Student: The target is phosphopantetheine adenylyltransferase from Bacillota: MMNAVYAGSFDCYTNGHHDIVKKAAVLFDRLYIVIAVNSEKRRRYPAELMQTAIARTLENDGLTNCTVCIHDGVVADFCIENDIGYTIRGLRNRMDYDYEENIATVNKLIAPNLETVYFRADNNGISSSLIAELSKYRKDFSGLVPPAVNELLLRCESE

The starting minibinder is: MTAEEALKELEEAKKREKSENLKRLIERIKEIVEKIKEKNKGKKKPKHKLDIVLPRSSGIHIFIEDENYDIDMEIPKESIK

In silico complex, binder last:
């Protein structure tokens, strides 16, 4: 059983994140998309609403081996609890790779059987911060996020 | 590179790897390459690209571009002391 995790804050979930999900989903038996929450930090968009939007996106794309979860705590612990052998990280350049290697070393100390693998994102210029900035100024971001996420963000703007 | 060349490189990488999870991942990637090879059997102009690079000082870079697969990934070198 080859199960993987793709963890991030996903505040919000972007087309860049989704590109990695689609690429990884064909390699593993199950892919867990983990919204990593920290009770010490405020989110721009509620994790439960983002979970629903990501789930809708997965359904719309027919990604039936993908599941979205919310986890407060160390992602390596989530992996041990769920028998996950692989953690996926996105890369944009060589500098990102060196930084990610340091994080992978720490994760290996906590979960010795957990292996980190890296995927390059096609849409590596899309950041959650960019989308939040566009939303703040009421600019169009619909081409940068999946449709279900776009609906969530627009709803949050009107409230 | 050809599918045969890629399969050879992947087998060499698997033999060098100590992690059971990474061996399993390499085997899964070999299965994908085999599917691409079989799909293009007898074709004169295959529509896929394969590139498996095994540098001695870093991990394995795997590039597969095909109708059903879009893989551009790195499997890191075992760095445990």
């Amino acid at each position: 059983m080859m199960n993987a995790v793709y963890a991030g804050s996903f505040d919000c979930y972007t087309n860049g994140h989704h590109d990695i999900v689609k690429k990884a989903a064909v390699l593993f038996d199950r892919l867990y998309i983990v919204i990593a929450v920290n009770s010490e930090k405020r989110r721009r968009y509620p994790a439960e609403l983002m979970q629903t939007a990501i789930a809708r996106t997965l359904e719309n794309d027919g990604l039936t081996n993908c599941t979205v979860c919310i986890h407060d705590g160390v992602v390596a612990d989530f992996c041990i609890e769920n028998d996950i052998g692989y953690t996926i990280r996105g890369l944009r350049n060589r500098m990102d790779y060196d930084y990610e290697e340091n994080i992978a070393t720490v994760n290996k100390l906590i979960a010795p059987n957990l292996e980190t693998v890296y995927f390059r994102a096609d849409n590596n210029g899309i950041s959650s911060s960019l989308i939040a900035e566009l939303s703040k100024y009421r600019k169009d971001f619909s081409g940068l996020v999946p449709p279900a996420v776009n609906e969530l963000l627009l709803r949050c703007e009107s409230e | 590179m050809t599918a045969e060349e890629a399969l050879k490189e992947l087998e060499e990488a698997k033999k060098r790897e100590k992690s059971e999870n990474l061996k399993r991942l390499i085997e899964r990637i070999k299965e994908i390459v085999e599917k691409i090879k079989e799909k293009n059997k007898g074709k004169k102009k295959p529509k896929h690209k394969l590139d498996i690079v095994l540098p001695r000082s870093s991990g394995i870079h795997i590039f597969i571009e095909d109708e059903n697969y879009d893989i551009d990934m790195e499997i890191p070198k075992e760095s445990i002391k």

How does it sit?

Tutor: These structures and outcomes are model predictions, so real binding may differ. The binder's third strand pairs with target Tyr118 and Arg120. Its second helix covers target Met2, Leu27, Phe28, Tyr86 and Val117. Residues belong to the binder unless I label them target.

Student: Leu22 touches target Glu115, Arg24 target Met2, Tyr69 target Val26, and Met73 target Leu27, Val117 and Phe119. With L22F, R24K, Y69F and M73Q, would the predicted hold be firmer?

Tutor: No, less firm. The pose changes, and Phe69 and Gln73 find no steady contact. Polar glutamine probably suits that hydrophobic patch poorly.

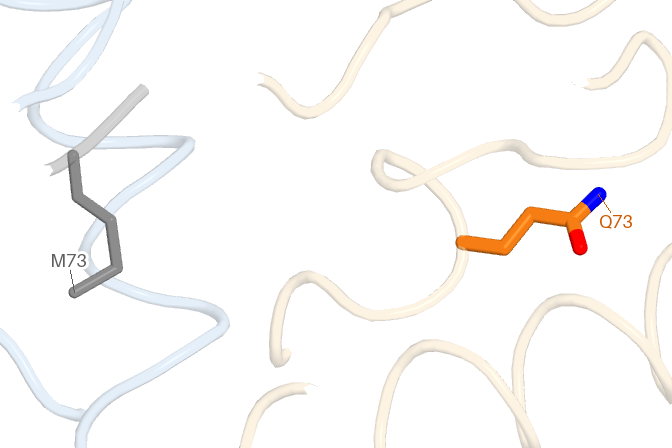
M73Q, with the old binder overlaid on the new pose and no target residue near enough to draw (old side chains gray, new orange, target residues blue throughout the close-ups). The close-ups each come from a single predicted structure, whose polar contacts are dashed; the text counts only contacts that most of the models share.

Student: Arg28 forms a salt bridge with target Asp29 and hydrogen-bonds to target Leu27's backbone; Asn68 and Tyr69 meet target Val26. Is the R28Y, N68D, Y69L variant predicted to bind more tightly than the template, our best so far?

Tutor: No, far less tightly. Tyr28 rests against target Met2 and Leu27 but makes neither polar link, a likely cause.

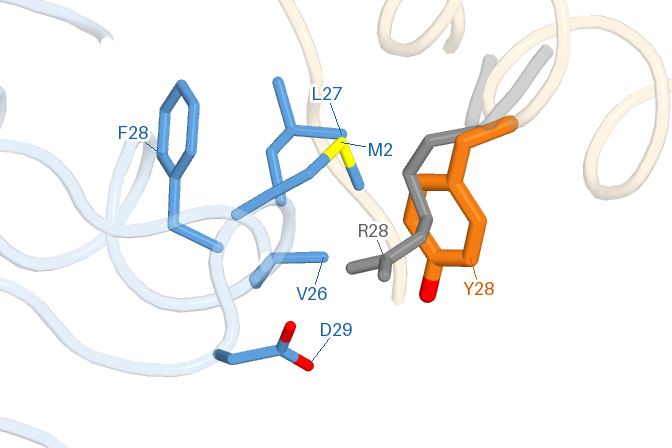
R28Y near target Leu27 and Asp29.

Student: Leu25 nestles among target Met2, Phe28, Tyr86 and Val117, and Glu74 pairs with target Tyr118. Do L22A, L25V, M73Y and E74H impair predicted binding?

Tutor: Yes. The pose shifts, the strand pairing goes, and neither Val25 nor Tyr73 reaches target Val117. Valine may be too short.

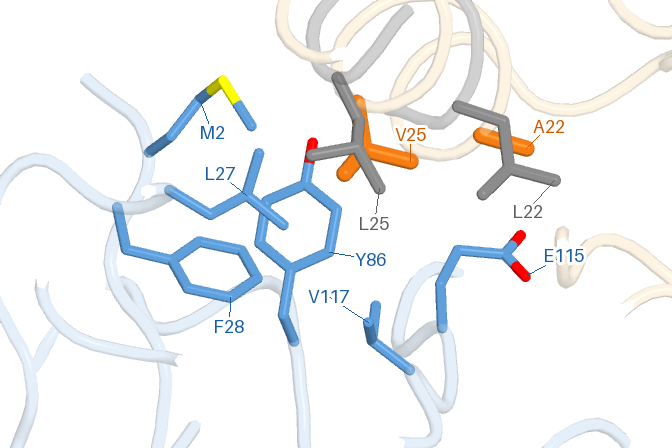
L25V and L22A near target Phe28, Glu115 and Val117.

Student: Asp72 pairs with target Arg120. Would L22Y, R24V and D72W give a firmer predicted hold?

Tutor: No, about the same. Tyr22 adds a hydrogen bond to target Thr116's backbone, while Met73 loses target Val117. Trp72 keeps the pairing, which runs through backbone atoms.

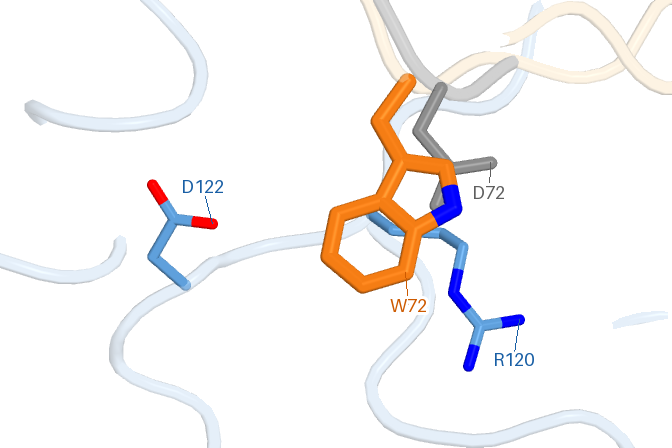
D72W near target Arg120 and Asp122.

Student: R28F, D72T and E74S alter the salt bridge and both strand-pairing residues. Is tighter binding predicted?

Tutor: No, far weaker, without a reliable pose. Phenylalanine cannot pair with target Asp29's charge, though the strand substitutions may contribute.

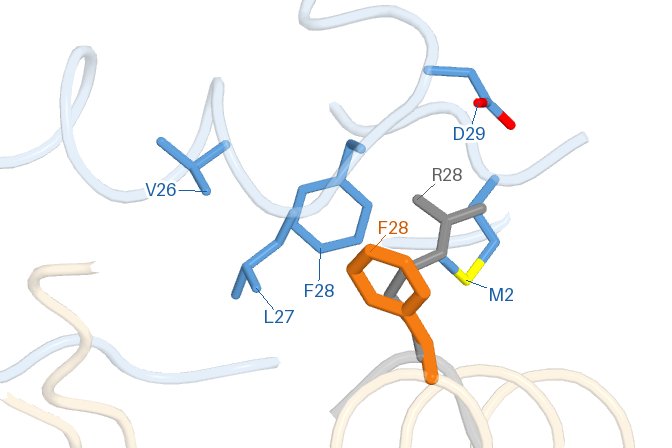
R28F near target Leu27 and Asp29.

Student: Ser19 hydrogen-bonds to target Glu115, and Pro76 lies against target Thr116 and Tyr118. Do S19T, L22V, R24M and P76F impair predicted binding?

Tutor: They do. Thr19 loses that bond, Phe76 leaves proline's site, and Asp72 unpairs as the binder shifts. Phenylalanine may be too bulky there.

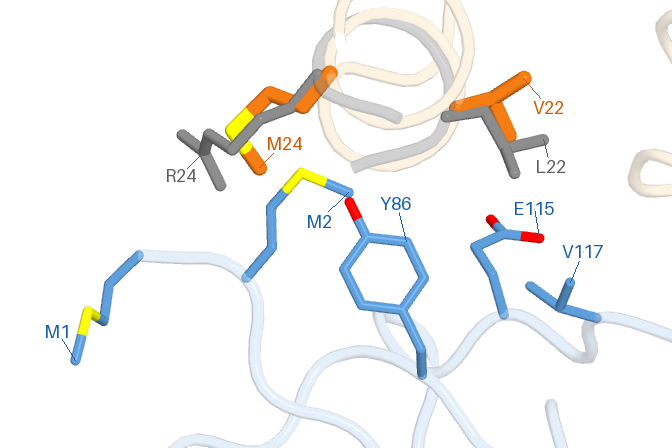
R24M and L22V near target Met2 and Glu115.

Student: R24K, L25V and R28H all change residues touching target Met2. Would the modelled grip be firmer?

Tutor: No, much looser. His28 keeps the bond to target Leu27 but lacks the salt bridge, and Val25 loses target Phe28 and Val117. That hydrogen bond apparently cannot compensate.

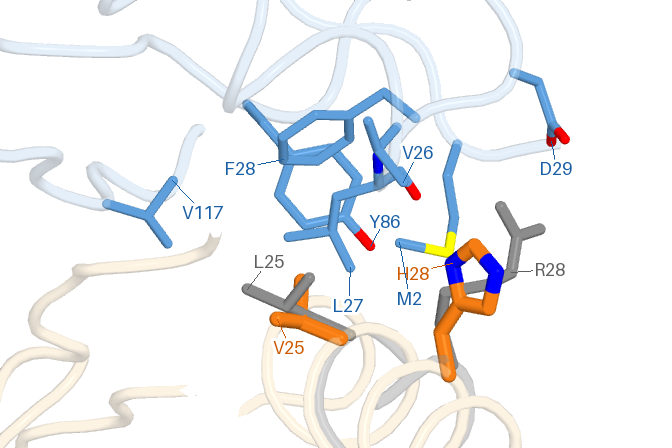
L25V and R28H near target Phe28, Asp29 and Val117.

Student: R24M, D72E and M73L change residues facing target Met2, Arg120 and Phe119, respectively. Is this variant expected to bind more tightly?

Tutor: No, about as tightly. Glu72 adds a salt bridge to target Arg120. Leu73 loses target Leu27 but keeps target Val117 and Phe119, so another flexible hydrophobic residue seems acceptable.

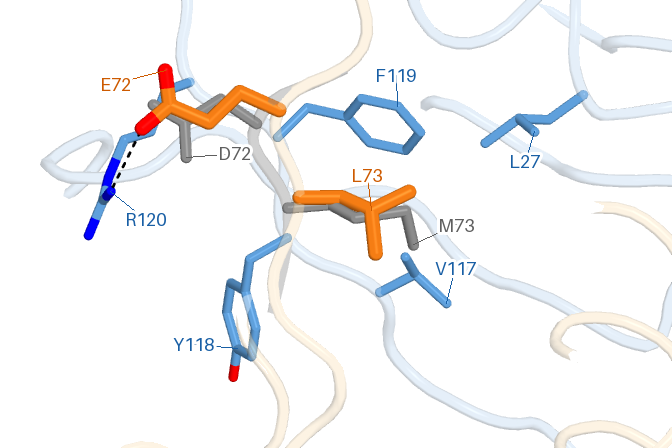
M73L and D72E near target Val117, Phe119 and Arg120.

Student: Leu22 touches target Glu115, Ile29 grazes target Leu27, His61 has no steady contact, and Asp70 sits near target Lys23 and Asp122. Do L22Y, I29L, H61Y and D70N impair predicted binding?

Tutor: No, they improve it, and this becomes the template. Tyr22 bonds to target Thr116's backbone, Leu29 settles against target Leu27, and Asn70 removes a negative charge beside target Asp122. Each could help, though L22Y also appeared in a variant that gained nothing.

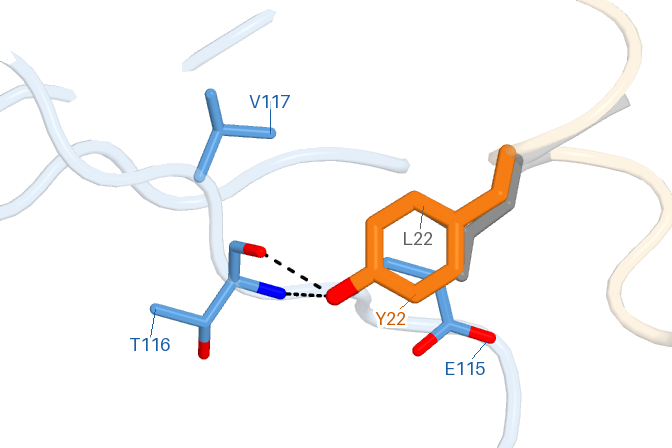
L22Y near target Glu115 and Thr116.

Student: Y22V, R28E, L29F and P76V replace partners of target Thr116, Asp29, Leu27 and Tyr118. Would the predicted hold be firmer?

Tutor: No, far looser. The pose shifts, Val22 loses target Thr116, and Phe29 and Val76 lose steady contact. Glu28 forfeits the salt bridge and may repel target Asp29.

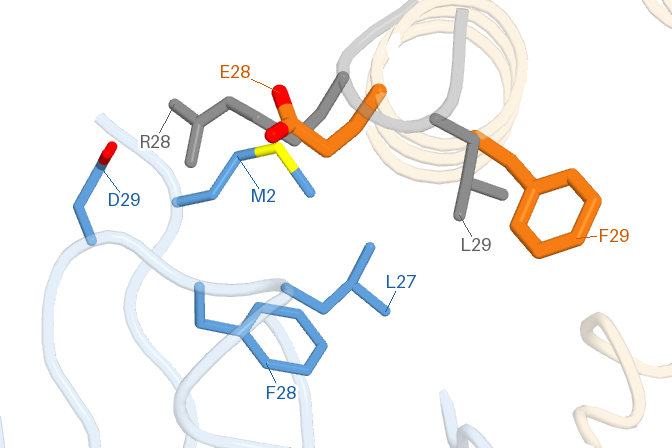
R28E and L29F near target Leu27 and Asp29.

Student: Y22K, R28F and M73F replace partners of target Thr116, Asp29 and Phe119. Is tighter binding expected?

Tutor: No, much weaker, and no dependable pose emerges. Losing arginine is again a suspect, but the other substitutions could matter.

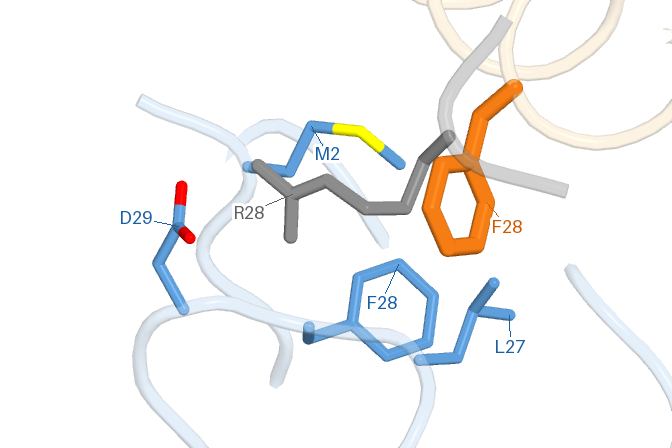
R28F near target Phe28 and Asp29.

Student: Glu17 and Ile62 lack steady contacts; Tyr22 and Glu74 bond to the target's backbone. Do E17T, Y22F, I62V and E74Y impair predicted binding?

Tutor: No, it stays about level. Tyr74 keeps the pairing and reaches target Tyr97 and Glu101. Phe22 loses target Thr116, and Leu25 loses target Tyr86 and Val117, so gains and losses may cancel. The template stays.

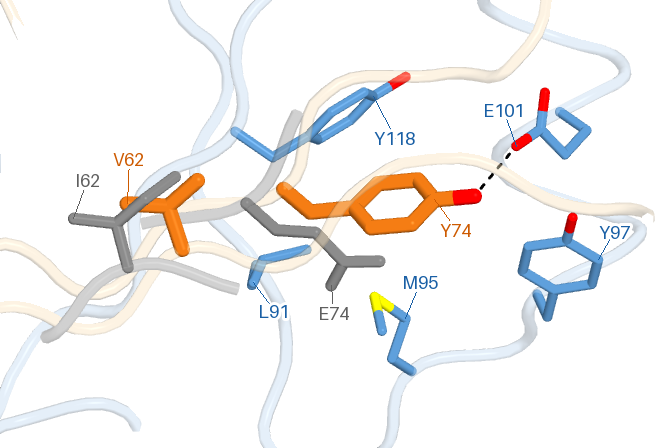
E74Y and I62V with target Tyr97, Glu101 and Tyr118.

Student: R24Q, L25M and L29M change helix residues facing target Met2 and Leu27, and E74S changes a strand-pairing residue. Would the modelled grip be firmer?

Tutor: No, looser. Gln24 hydrogen-bonds to target Tyr86 and Ser74 stays paired, but Met25 misses target Val117. Leucine's shape may fit better.

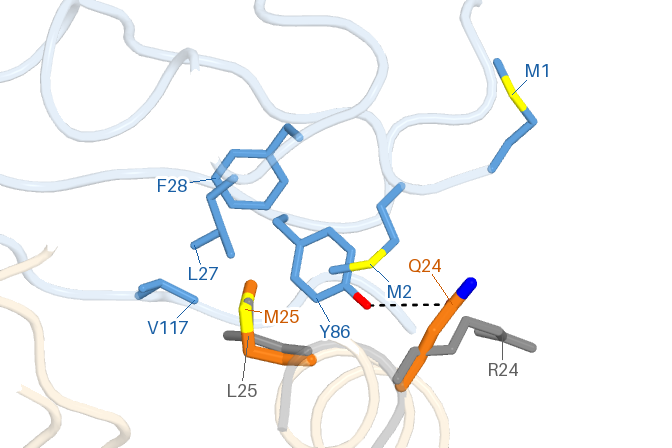
L25M and R24Q near target Met2, Tyr86 and Val117.

Student: Ser19 bonds to target Glu115, Asn21 to target Tyr86 and Asn113, and Glu78 lies near target Glu101. Is the S19N, N21D, E78A variant predicted to bind more tightly?

Tutor: No, far less tightly, with no trustworthy pose. Aspartate lacks asparagine's hydrogen-bond donor and brings negative charge toward target Glu115, which could disrupt this polar cluster.

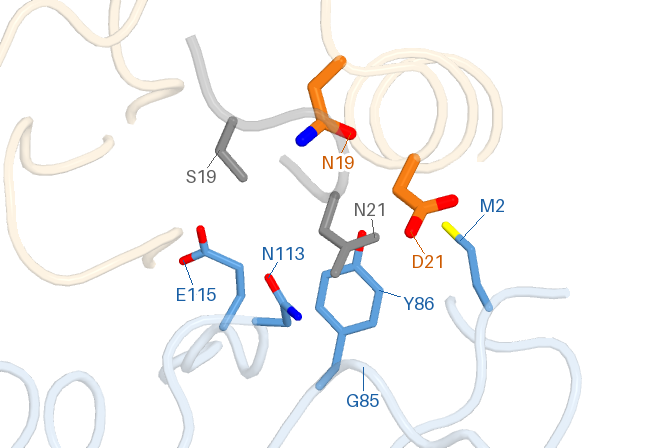
N21D and S19N near target Tyr86, Asn113 and Glu115.

Student: Arg24 touches target Met2, Asn68 and Asn70 graze the target, and Glu78 neighbours a like charge. Do R24G, N68V, N70S and E78K impair predicted binding?

Tutor: Yes, severely. The binder shifts, Gly24 only brushes target Met2, and Tyr22 loses target Thr116. Glycine offers no side chain and may loosen the helix.

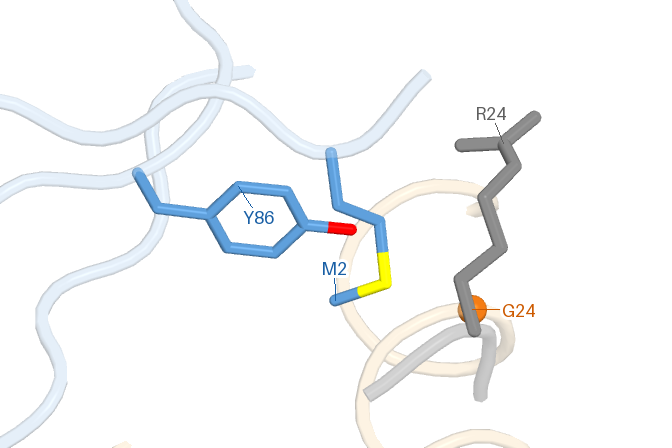
R24G near target Met2 and Tyr86.

Student: N40D, H48G and P55D replace residues without steady target contacts. Would the predicted hold be firmer?

Tutor: Yes, firmer, making this the template. None of the new residues touches the target steadily, so contacts don't explain the gain.

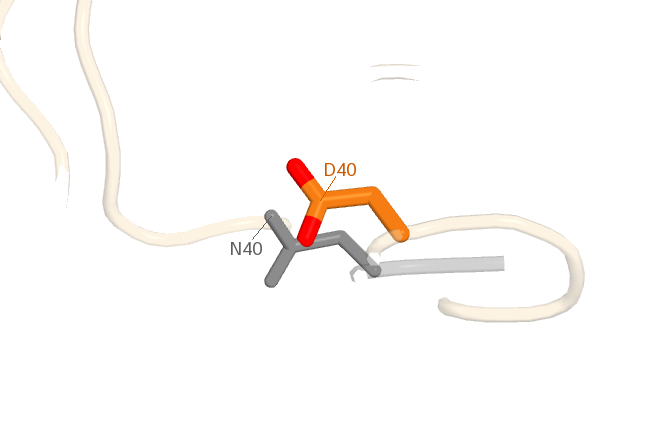
N40D, with no target residue near enough to draw.

Student: Arg28 and Asp72 now both form salt bridges, Ile32 brushes target Leu27, and Asn70 touches target Lys23. Is the R28V, I32E, N70M, D72A variant expected to bind more tightly?

Tutor: No, far less tightly, with no reliable placement. Neither salt bridge can form, and Glu32 puts charge near a hydrophobic surface; any of these could contribute.

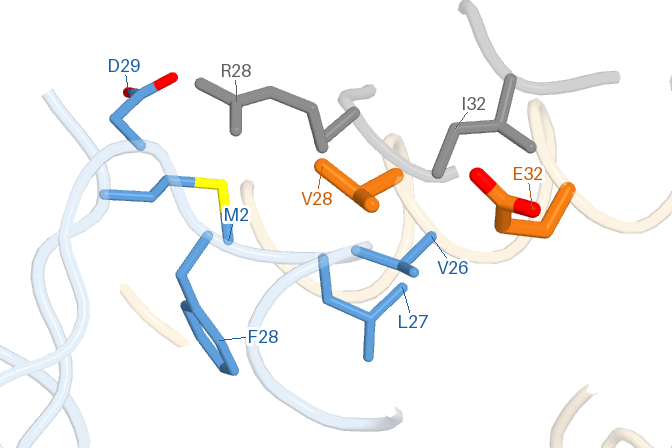
R28V and I32E near target Leu27 and Asp29.

Student: Which design is best overall?

Tutor: The one carrying L22Y, I29L, N40D, H48G, P55D, H61Y and D70N, with a confident modelled interface and far better predicted binding than the start: MTAEEALKELEEAKKREKSENYKRLIERLKEIVEKIKEKDKGKKKPKGKLDIVLDRSSGIYIFIEDENYNIDMEIPKESIK

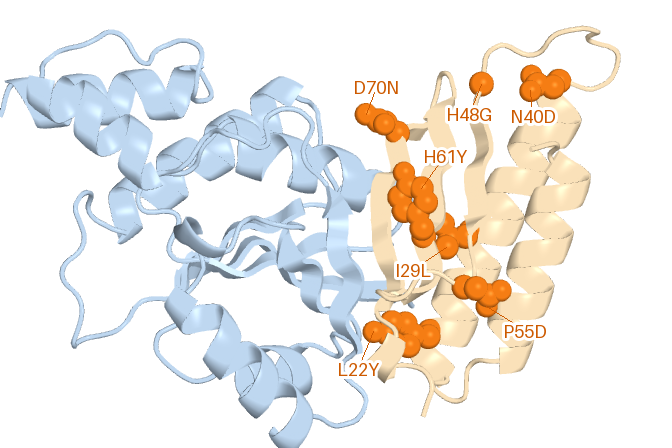
The final complex, target pale blue and binder pale orange, with changed side chains as orange spheres.

Student: What does this target want?

Tutor: The predictions favor Arg28 facing target Asp29. Every variant replacing it fares far worse, although always alongside other substitutions. They favor Leu25 and methionine or leucine at 73 on the hydrophobic patch around target Val117, with Leu29 against target Leu27. Ser19 and Asn21 supply hydrogen bonds, and the best design has Tyr22 reaching target Thr116, neutral Asn70 and compact Pro76.

Positions 72 and 74 can accept large side chains when backbone pairing with target Arg120 and Tyr118 survives, and 24 tolerates valine or methionine. The predictions argue against losing that pairing, shortening Leu25, or placing glycine at 24, an acid at 21 or 28, or a polar or aromatic residue at 73.